The target is a protein containing a peptidase S24/S26A/S26B/S26C domain. The site addressed by the binder, a 123-residue nanobody, spans helix, loop and strand segments that present acidic side chains, hydrophobic patches and accessible backbone groups.

Target sequence: MSWADRAKEVLRGGKSTTVRPRGHSMKPKVNDGDLVTLQPAQADDLVVGDIVLVRVSGSDYLHLVKAIDGSRFQIGNNRGRINGWVGRNAIYGRAIKVEPT

Starting nanobody sequence: QVQLVESGGALVQPGGSLRLSCAASGFTSSILAMRWYRQAPGKEREWVAGIDIRVGSTSYEDSVKGRFTISRDDARNTVYLQMNSLKPEDTAVYYCAATVALDATGLQKSRYWGQGTQVTVSS

Modelled complex:
């Protein structure tokens, strides 16, 4: 069971949800324990720099769109690590608000 | 005032080409992306192509790949849609849209629309 399973299900249903990600890999855009509001992602609305809830190689991340090439998206954290390239079906939601705790 | 103005729509024969333009003016916030949509009679508006303004990356709807090319004029805040090998099913009103950051984080975005330009592909 993934930490993101509830959020993914809500987003697939076309509704907004929140998550509280842990860790430091998105600092300072998302700090440990911040409340992040997500809406369902539409691929044509994504730009480089968007924060997305995404599946890469079987794992779920709240990371950045680093590059866009047609219908494919490069995903990485805010510390220089690249997770890989994904198709649009791997992106579940986009951050629209980040609130410090 | 914020404005997007499309131009270049025309009547053309199948197999022909057109170049659409979308000029953006009056934007005080950062434009993040510009995109083309189209709407045929009785159908919902559909996305066609887009360009990320900061990095220049482009993307296309599958039915237009290889026939349409989106590009920008850095000096004029204008994007173009070069449409080659036009087919009757490309007949639509073509709309330009700009995605604009509403704050410094870019998390809040808004989309602005032009009024559209008619493309008709017919014998």
């Amino acid at each position: 069971m993934s930490w993101a399973d509830r959020a993914k299900e809500v987003l697939r249903g076309g509704k907004s949800t929140t998550v509280r990600p842990r860790g430091h890999s998105m600092k300072p855009k998302v700090n440990d324990g911040d409340l992040v509001t997500l809406q369902p992602a539409q691929a044509d609305d994504l730009v480089v720099g968007d924060i997305v809830l995404v599946r890469v190689s079987g794992s779920d991340y709240l990371h950045l769109v680093k590059a866009i090439d047609g219908s494919r998206f490069q995903i990485g954290n805010n510390r220089g690590r690249i997770n890989g390239w994904v198709g649009r079906n791997a992106i579940y939601g986009r951050a629209i608000k980040v609130e410090p705790t | 005032q914020v404005q997007l103005v499309e131009s270049g729509g025309a009547l053309v024969q199948p197999g022909g080409s057109l170049r659409l333009s979308c000029a953006a003016s009056g934007f005080t916030s950062s434009i993040l992306a510009m995109r083309w949509y189209r709407q045929a009679p009785g159908k919902e508006r559909e996305w066609v192509a887009g360009i990320d303004i900061r990095v220049g990356s482009t993307s296309y709807e599958d039915s237009v790949k290889g026939r349409f090319t989106i590009s920008r004029d850095d000096a004029r805040n204008t994007v173009y849609l070069q449409m080659n090998s036009l087919k009757p099913e490309d007949t639509a009103v073509y709309y330009c849209a700009a995605t604009v950051a509403l704050d410094a984080t870019g998390l809040q975005k808004s989309r602005y629309w032009g009024q559209g330009t008619q493309v008709t592909v017919s014998s």

Numbering is sequential along each chain and follows no antibody scheme. All structures and effects described here come from computation, not from experiment.

In the starting complex, the binder's CDR1 and CDR2 loops engage the target stretch from Asp44 to Val48. CDR3 reaches target Asp45 and Asp50 and lies along the strand from Arg94 to Val98. Each variant is compared with its parent, the best design up to that point.

## T99I

Binder Thr99, in CDR3, makes no stable contact with the target. Binding is evaluated for T99I, which is predicted to help. Ile99 packs against target Asp45 and Val47. Isoleucine keeps the branched shape of threonine but is larger and nonpolar, so it probably fills space beside the valine that threonine leaves open. This variant becomes the parent.

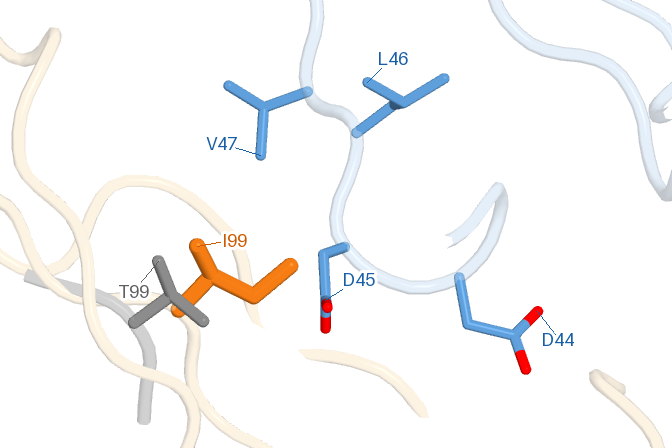
Close-up of T99I, with the old side chain in gray, the new one in orange and target Asp44, Asp45, Leu46 and Val47 in blue. Dashes in these pictures mark polar contacts in a single prediction; only those that persist from model to model count as bonds in the text.

## K109Y

Binder Lys109, in CDR3, forms a salt bridge with target Asp50, hydrogen-bonds to the Asp45 backbone and rests against the like-charged Arg94. When K109Y is modeled, it appears to impair binding.

Tyr109 keeps the backbone bond, packs against target Asp45 and Arg94, and hydrogen-bonds to Asp50 and Arg94. However, the salt bridge is gone, binder Leu32 leaves target Val47, and binder Ile99 leaves target Asp45. These losses may outweigh the relief of charge repulsion in this parent, which is retained.

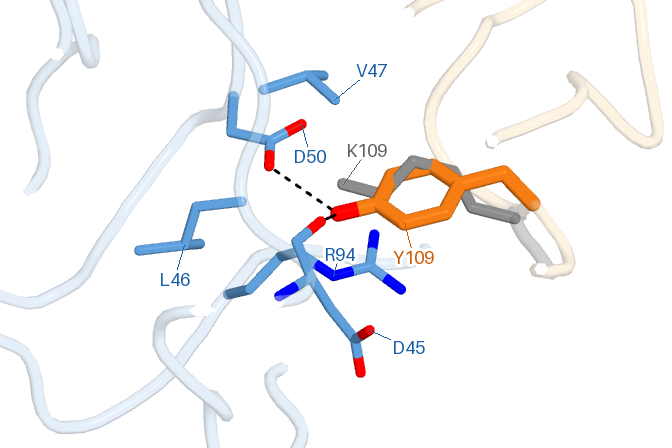
Close-up of K109Y with target Asp45, Val47, Asp50 and Arg94.

## R54E

Binder Arg54, in CDR2, hydrogen-bonds to the target Val48 backbone in the starting design but has no persistent contact in the parent. With the parent as the baseline, R54E lowers predicted affinity. Glu54 also lacks a stable partner, so direct contacts do not explain the result. One possibility is that the charge reversal is unfavorable near an acidic site. The substitution is dropped.

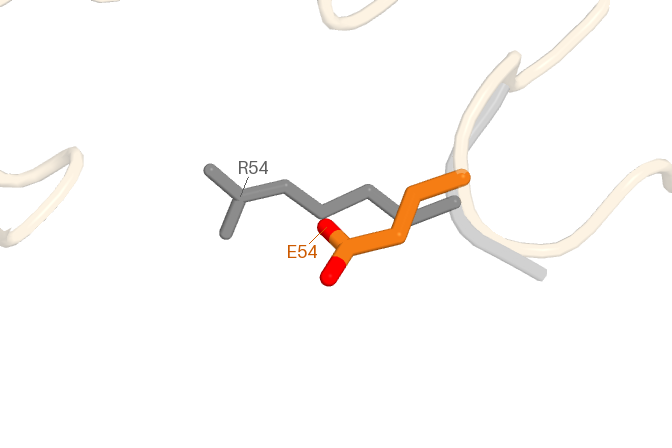
Close-up of R54E, with no target residue near enough to be drawn.

## R35M

Binder Arg35, in CDR1, hydrogen-bonds to the backbone of target Asp44 and Leu46. The binder bearing R35M is expected to stick to the target less well than the parent.

Met35 only grazes target Asp44. Binder Tyr37 gains a hydrogen bond to that aspartate and binder Ser59 meets target Ile68, but binder Leu32 and Asp52 lose their packing against target Val47 and Val48, respectively. The likely problem is that the methionine side chain cannot donate hydrogen bonds to backbone carbonyls. Arg35 stays.

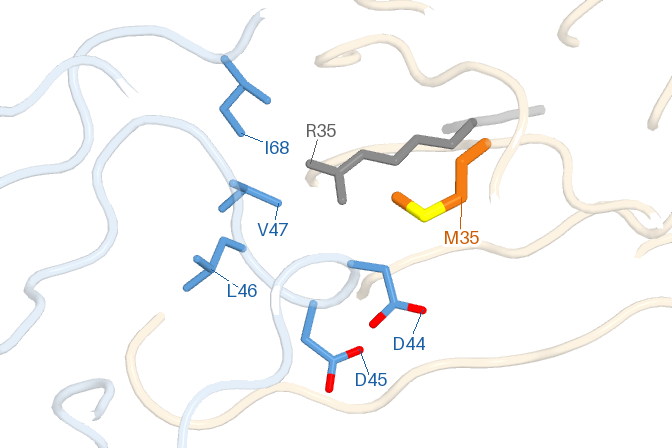
Close-up of R35M with target Asp44, Leu46, Val47 and Ile68.

## S30G+R54E+K109Y

Binder Ser30, in CDR1, and Arg54 have no stable target contacts in the parent, whereas Lys109 engages target Asp45, Asp50 and Arg94. As a result of S30G+R54E+K109Y, predicted affinity decreases sharply. The model finds no reliable bound arrangement, so new contacts cannot be assigned. R54E and K109Y are each unfavorable alone and their costs may add, while the effect of S30G is not isolated. The parent is unchanged.

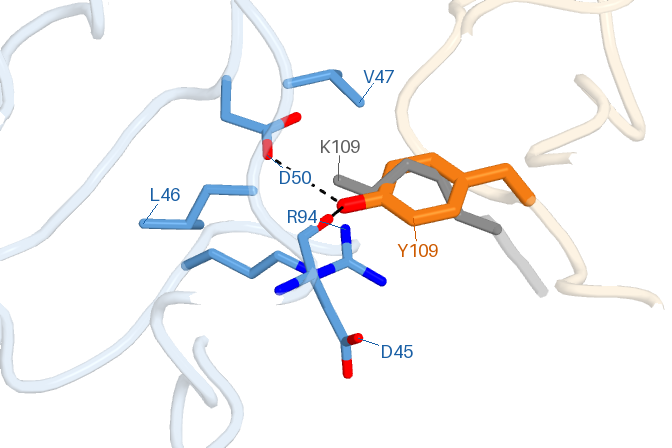
Close-up of K109Y from S30G+R54E+K109Y, with target Asp45, Asp50 and Arg94.

## V55Y

Binder Val55, in CDR2, does not consistently touch the target. Evaluated for binding, V55Y is predicted neither to help nor to hurt. Tyr55 reaches target Val48 and packs against it. The position seems to have room for a ring, but an added contact evidently need not bring a net gain. The substitution is not carried forward.

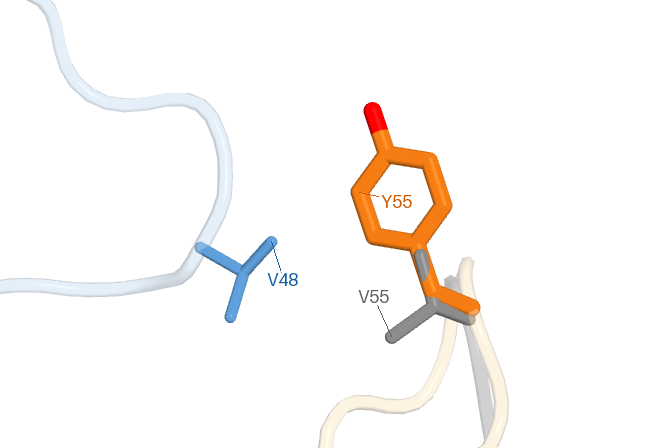
Close-up of V55Y with target Val48.

## L107D

Binder Leu107, in CDR3, lies against target Ala95, Ile96 and Lys97, and its backbone hydrogen-bonds to Arg94. The substitution modeled here is L107D, and it appears to weaken binding. Asp107 preserves the backbone bond but packs only against target Ile96. A short, charged side chain probably covers this strand less well than leucine and is costly to remove from water, even with basic target residues nearby. Leu107 is kept.

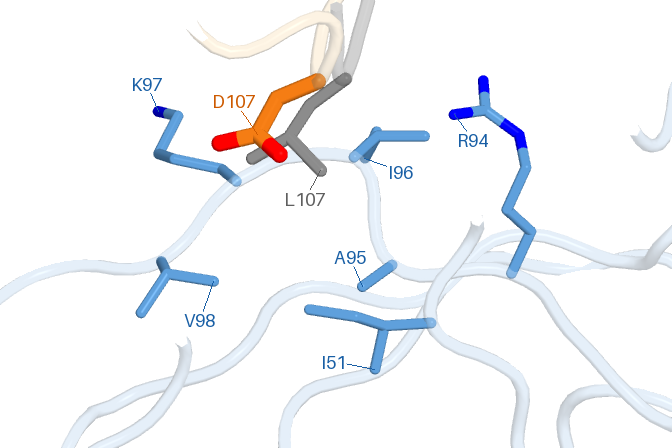
Close-up of L107D with target Ile51 and the strand from Arg94 to Val98.

## S30G+D52E+K109Y

Binder Ser30 has no stable contact, while Asp52, in CDR2, packs against target Val48 and hydrogen-bonds to its backbone. Binder Lys109 contacts target Asp45, Asp50 and Arg94. Relative to the parent, S30G+D52E+K109Y raises computed affinity.

Gly30 makes no stable contact, and Glu52 keeps both interactions with target Val48, against which binder Val55 now also packs. Tyr109 hydrogen-bonds to target Asp50, Arg94 and the Asp45 backbone, and packs against these residues and Val47. Binder Tyr37 loses contact with target Asp44, as does binder Ile99 with target Asp45.

Because K109Y alone is unfavorable, the gain appears to depend on S30G, D52E or both. A longer acid or a more flexible CDR1 might let the ring seat differently, but no single substitution can be credited. This variant becomes the parent.

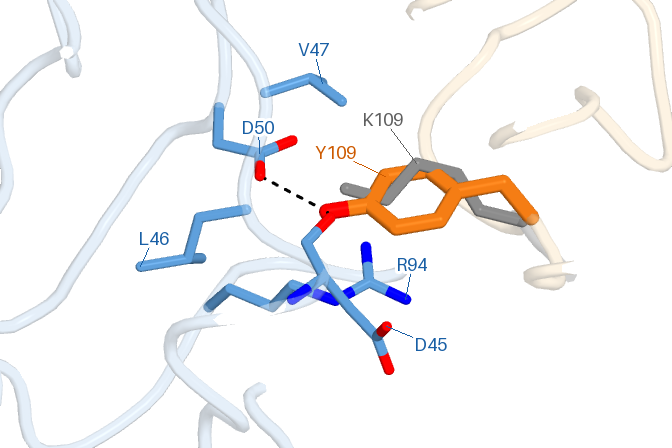
Close-up of K109Y from S30G+D52E+K109Y, with target Asp45, Val47, Asp50 and Arg94.

## L32T

Binder Leu32, in CDR1, sits against target Val47. The binder bearing L32T is predicted to stick far less well than the parent. No dependable complex emerges from which to read contacts. Threonine is shorter and more polar, and it may leave a gap in the cluster that binder Leu32, Ile99 and Tyr109 form around the target valine. Leu32 is retained.

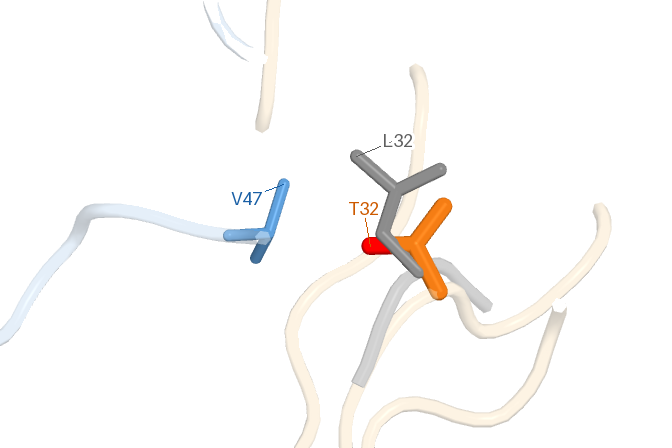
Close-up of L32T with target Val47.

## R54E+V55T+S59A

In the parent's CDR2, Arg54 hydrogen-bonds to the target Val48 backbone, Val55 packs against the same residue, and Ser59 brushes target Ile68, Asp69 and Gly70. As a result of R54E+V55T+S59A, modeled affinity decreases.

Glu54 and Thr55 have no stable contacts, and Ala59 only skims target Ile68 and Asp69. A looser hold on target Val48 is a plausible cause. The result agrees with that of R54E alone, although the individual contributions cannot be separated here. None of these substitutions is kept.

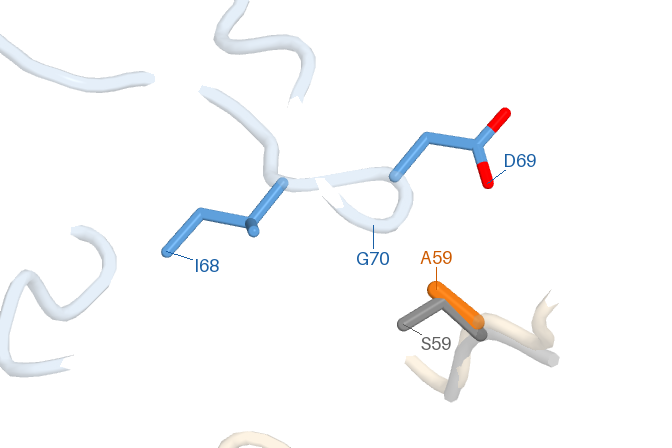
Close-up of S59A with target Ile68, Asp69 and Gly70.

## E52F+V55S+Y109K

Binder Glu52 and Val55 both pack against target Val48, with Glu52 also bonding to its backbone, and binder Tyr109 spans target Asp45, Val47, Asp50 and Arg94. Binding is evaluated for E52F+V55S+Y109K, which is predicted to hurt it greatly.

The binder cannot be placed on the target with any certainty. Lysine at 109 is compatible with earlier parents, so suspicion falls on the CDR2 changes or on the combination. Phenylalanine cannot make the glutamate's hydrogen bond, and serine offers little nonpolar surface. The parent stands.

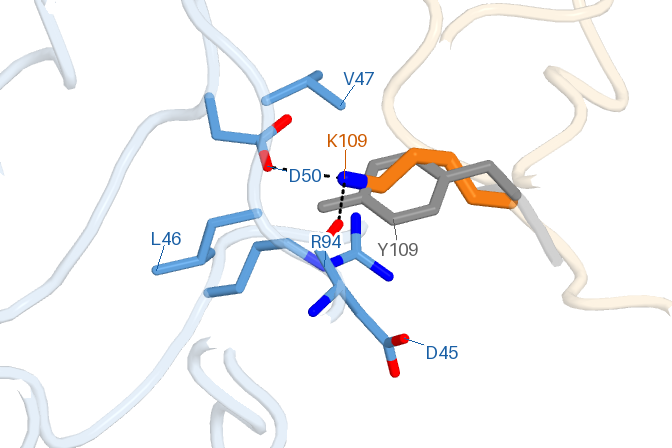
Close-up of Y109K with target Asp45, Val47, Asp50 and Arg94.

## R111K

Binder Arg111, in CDR3, forms a salt bridge with target Asp45 and packs against Asp44 and Asp45. When modeled, R111K appears to leave binding essentially unaffected. Lys111 keeps the salt bridge without the packing, and binder Ile99 regains contact with target Asp45. This suggests that the positive charge matters more than the shape of the group carrying it. The parent keeps Arg111.

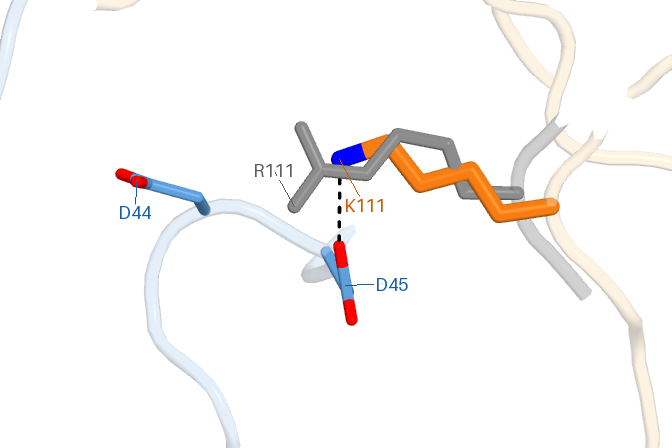
Close-up of R111K with target Asp44 and Asp45.

## Y109R

Binder Tyr109 hydrogen-bonds to target Asp50, Arg94 and the Asp45 backbone, and lies against these residues and Val47. With the parent as the reference, Y109R keeps predicted affinity near baseline.

Arg109 retains the backbone bond and forms a salt bridge with target Asp50, but it packs against the like-charged Arg94. Binder Glu52 gains contact with target Val47, while binder Leu107 and Arg111 lose contact with target Lys97 and Asp44, respectively. The gains and losses seem to cancel, and Tyr109 stays.

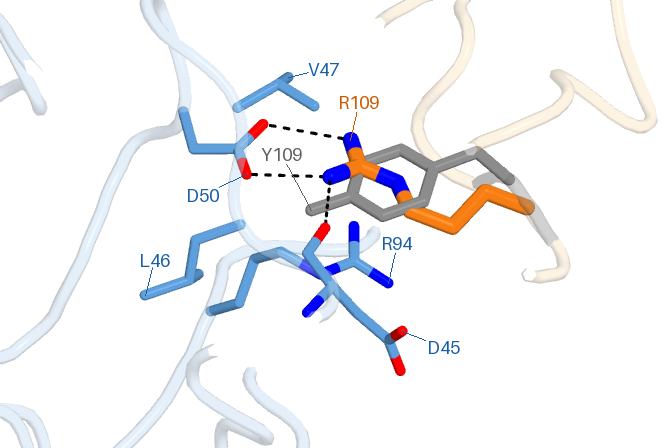
Close-up of Y109R with target Asp45, Val47, Asp50 and Arg94.

## S29F

Binder Ser29, in CDR1, has no lasting contact with the target. The binder bearing S29F is predicted to stick better than the parent. Phe29 has no lasting contact either. Elsewhere, binder Ile99 regains packing against target Asp45, and binder Arg111 loses it against target Asp44. These shifts do not clearly explain the gain, which may reflect an indirect effect on the shape of CDR1. This variant becomes the parent.

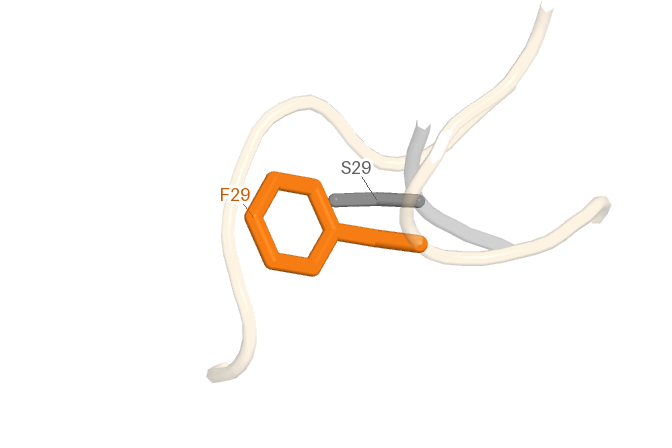
Close-up of S29F, with no target residue near enough to be drawn.

## R111S

Binder Arg111 now packs against target Asp45 and forms a salt bridge with it. As a result of R111S, predicted affinity falls steeply. Ser111 still hydrogen-bonds to the aspartate, but both the ion pair and the packing are lost. Since lysine is tolerated here without that packing, the missing positive charge is the likelier cause. The substitution is dropped.

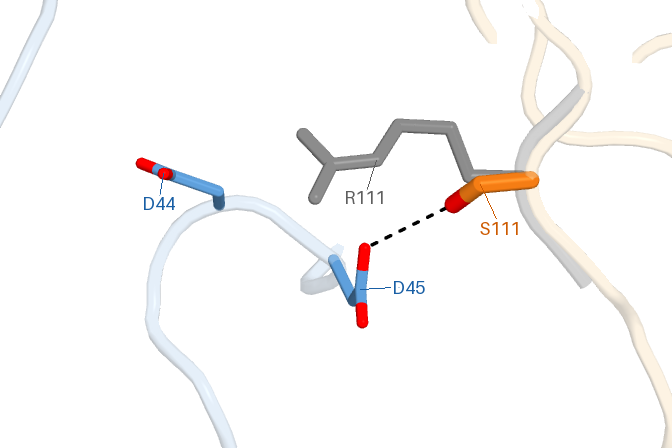
Close-up of R111S with target Asp44 and Asp45.

## R35Y

Binder Arg35 still hydrogen-bonds to the backbone of target Asp44 and Leu46. Binding is evaluated for R35Y, which is predicted to hurt it severely. Tyr35 makes only glancing contact with target Leu46 and Val47. Like methionine, it fails to replace the backbone bonds, probably because a rigid ring with one hydroxyl cannot mimic a flexible side chain with several donors. Arg35 is retained.

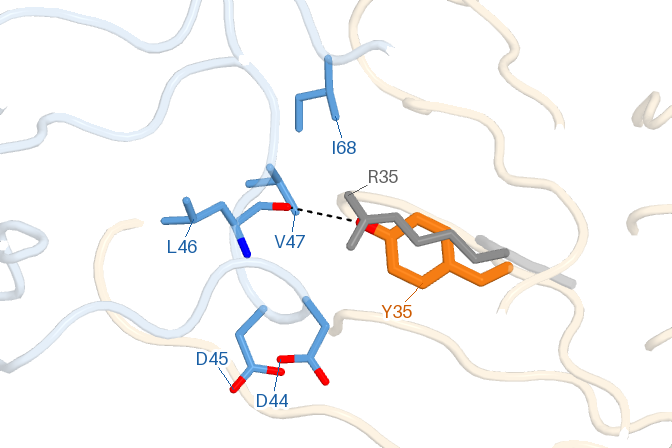
Close-up of R35Y with target Asp44, Leu46, Val47 and Ile68.

## Final design and preferences of the site

The best design carries S29F+S30G+D52E+T99I+K109Y. It is predicted to bind far better than the starting nanobody, and its interface is modeled with confidence.

Final sequence: QVQLVESGGALVQPGGSLRLSCAASGFTFGILAMRWYRQAPGKEREWVAGIEIRVGSTSYEDSVKGRFTISRDDARNTVYLQMNSLKPEDTAVYYCAAIVALDATGLQYSRYWGQGTQVTVSS

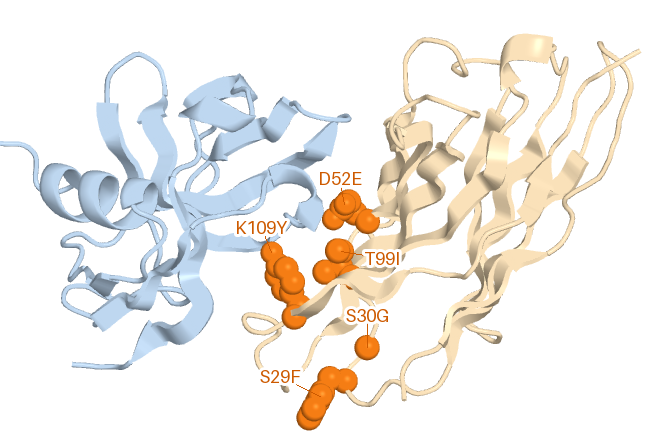
The whole final complex, with the target in pale blue, the binder in pale orange and the side chains that differ from the start as orange spheres.

The predictions favor two basic anchors on the binder: arginine at 35 for the backbone of target Asp44 and Leu46, and arginine or lysine at 111 for target Asp45. They also favor nonpolar cover, with binder Leu32 and Ile99 against target Val47 and binder Leu107 against target Ile96 and Lys97. Hydrogen bonds from binder Leu107 and Gln108 to that target strand, and packing of framework Trp47 against target Gly70, add to the modeled interface.

At target Val48, the favored designs keep an acidic hydrogen-bond acceptor at binder position 52, with Arg54 and Val55 nearby. Binder position 109 depends on context: tyrosine is favored together with Gly30 and Glu52, and arginine does about as well in that setting. Phenylalanine at 29 is favored without stable target contact.

The predictions argue against removing arginine at 35 or the charge at 111, placing short polar side chains at 32 or 107, and introducing glutamate at 54.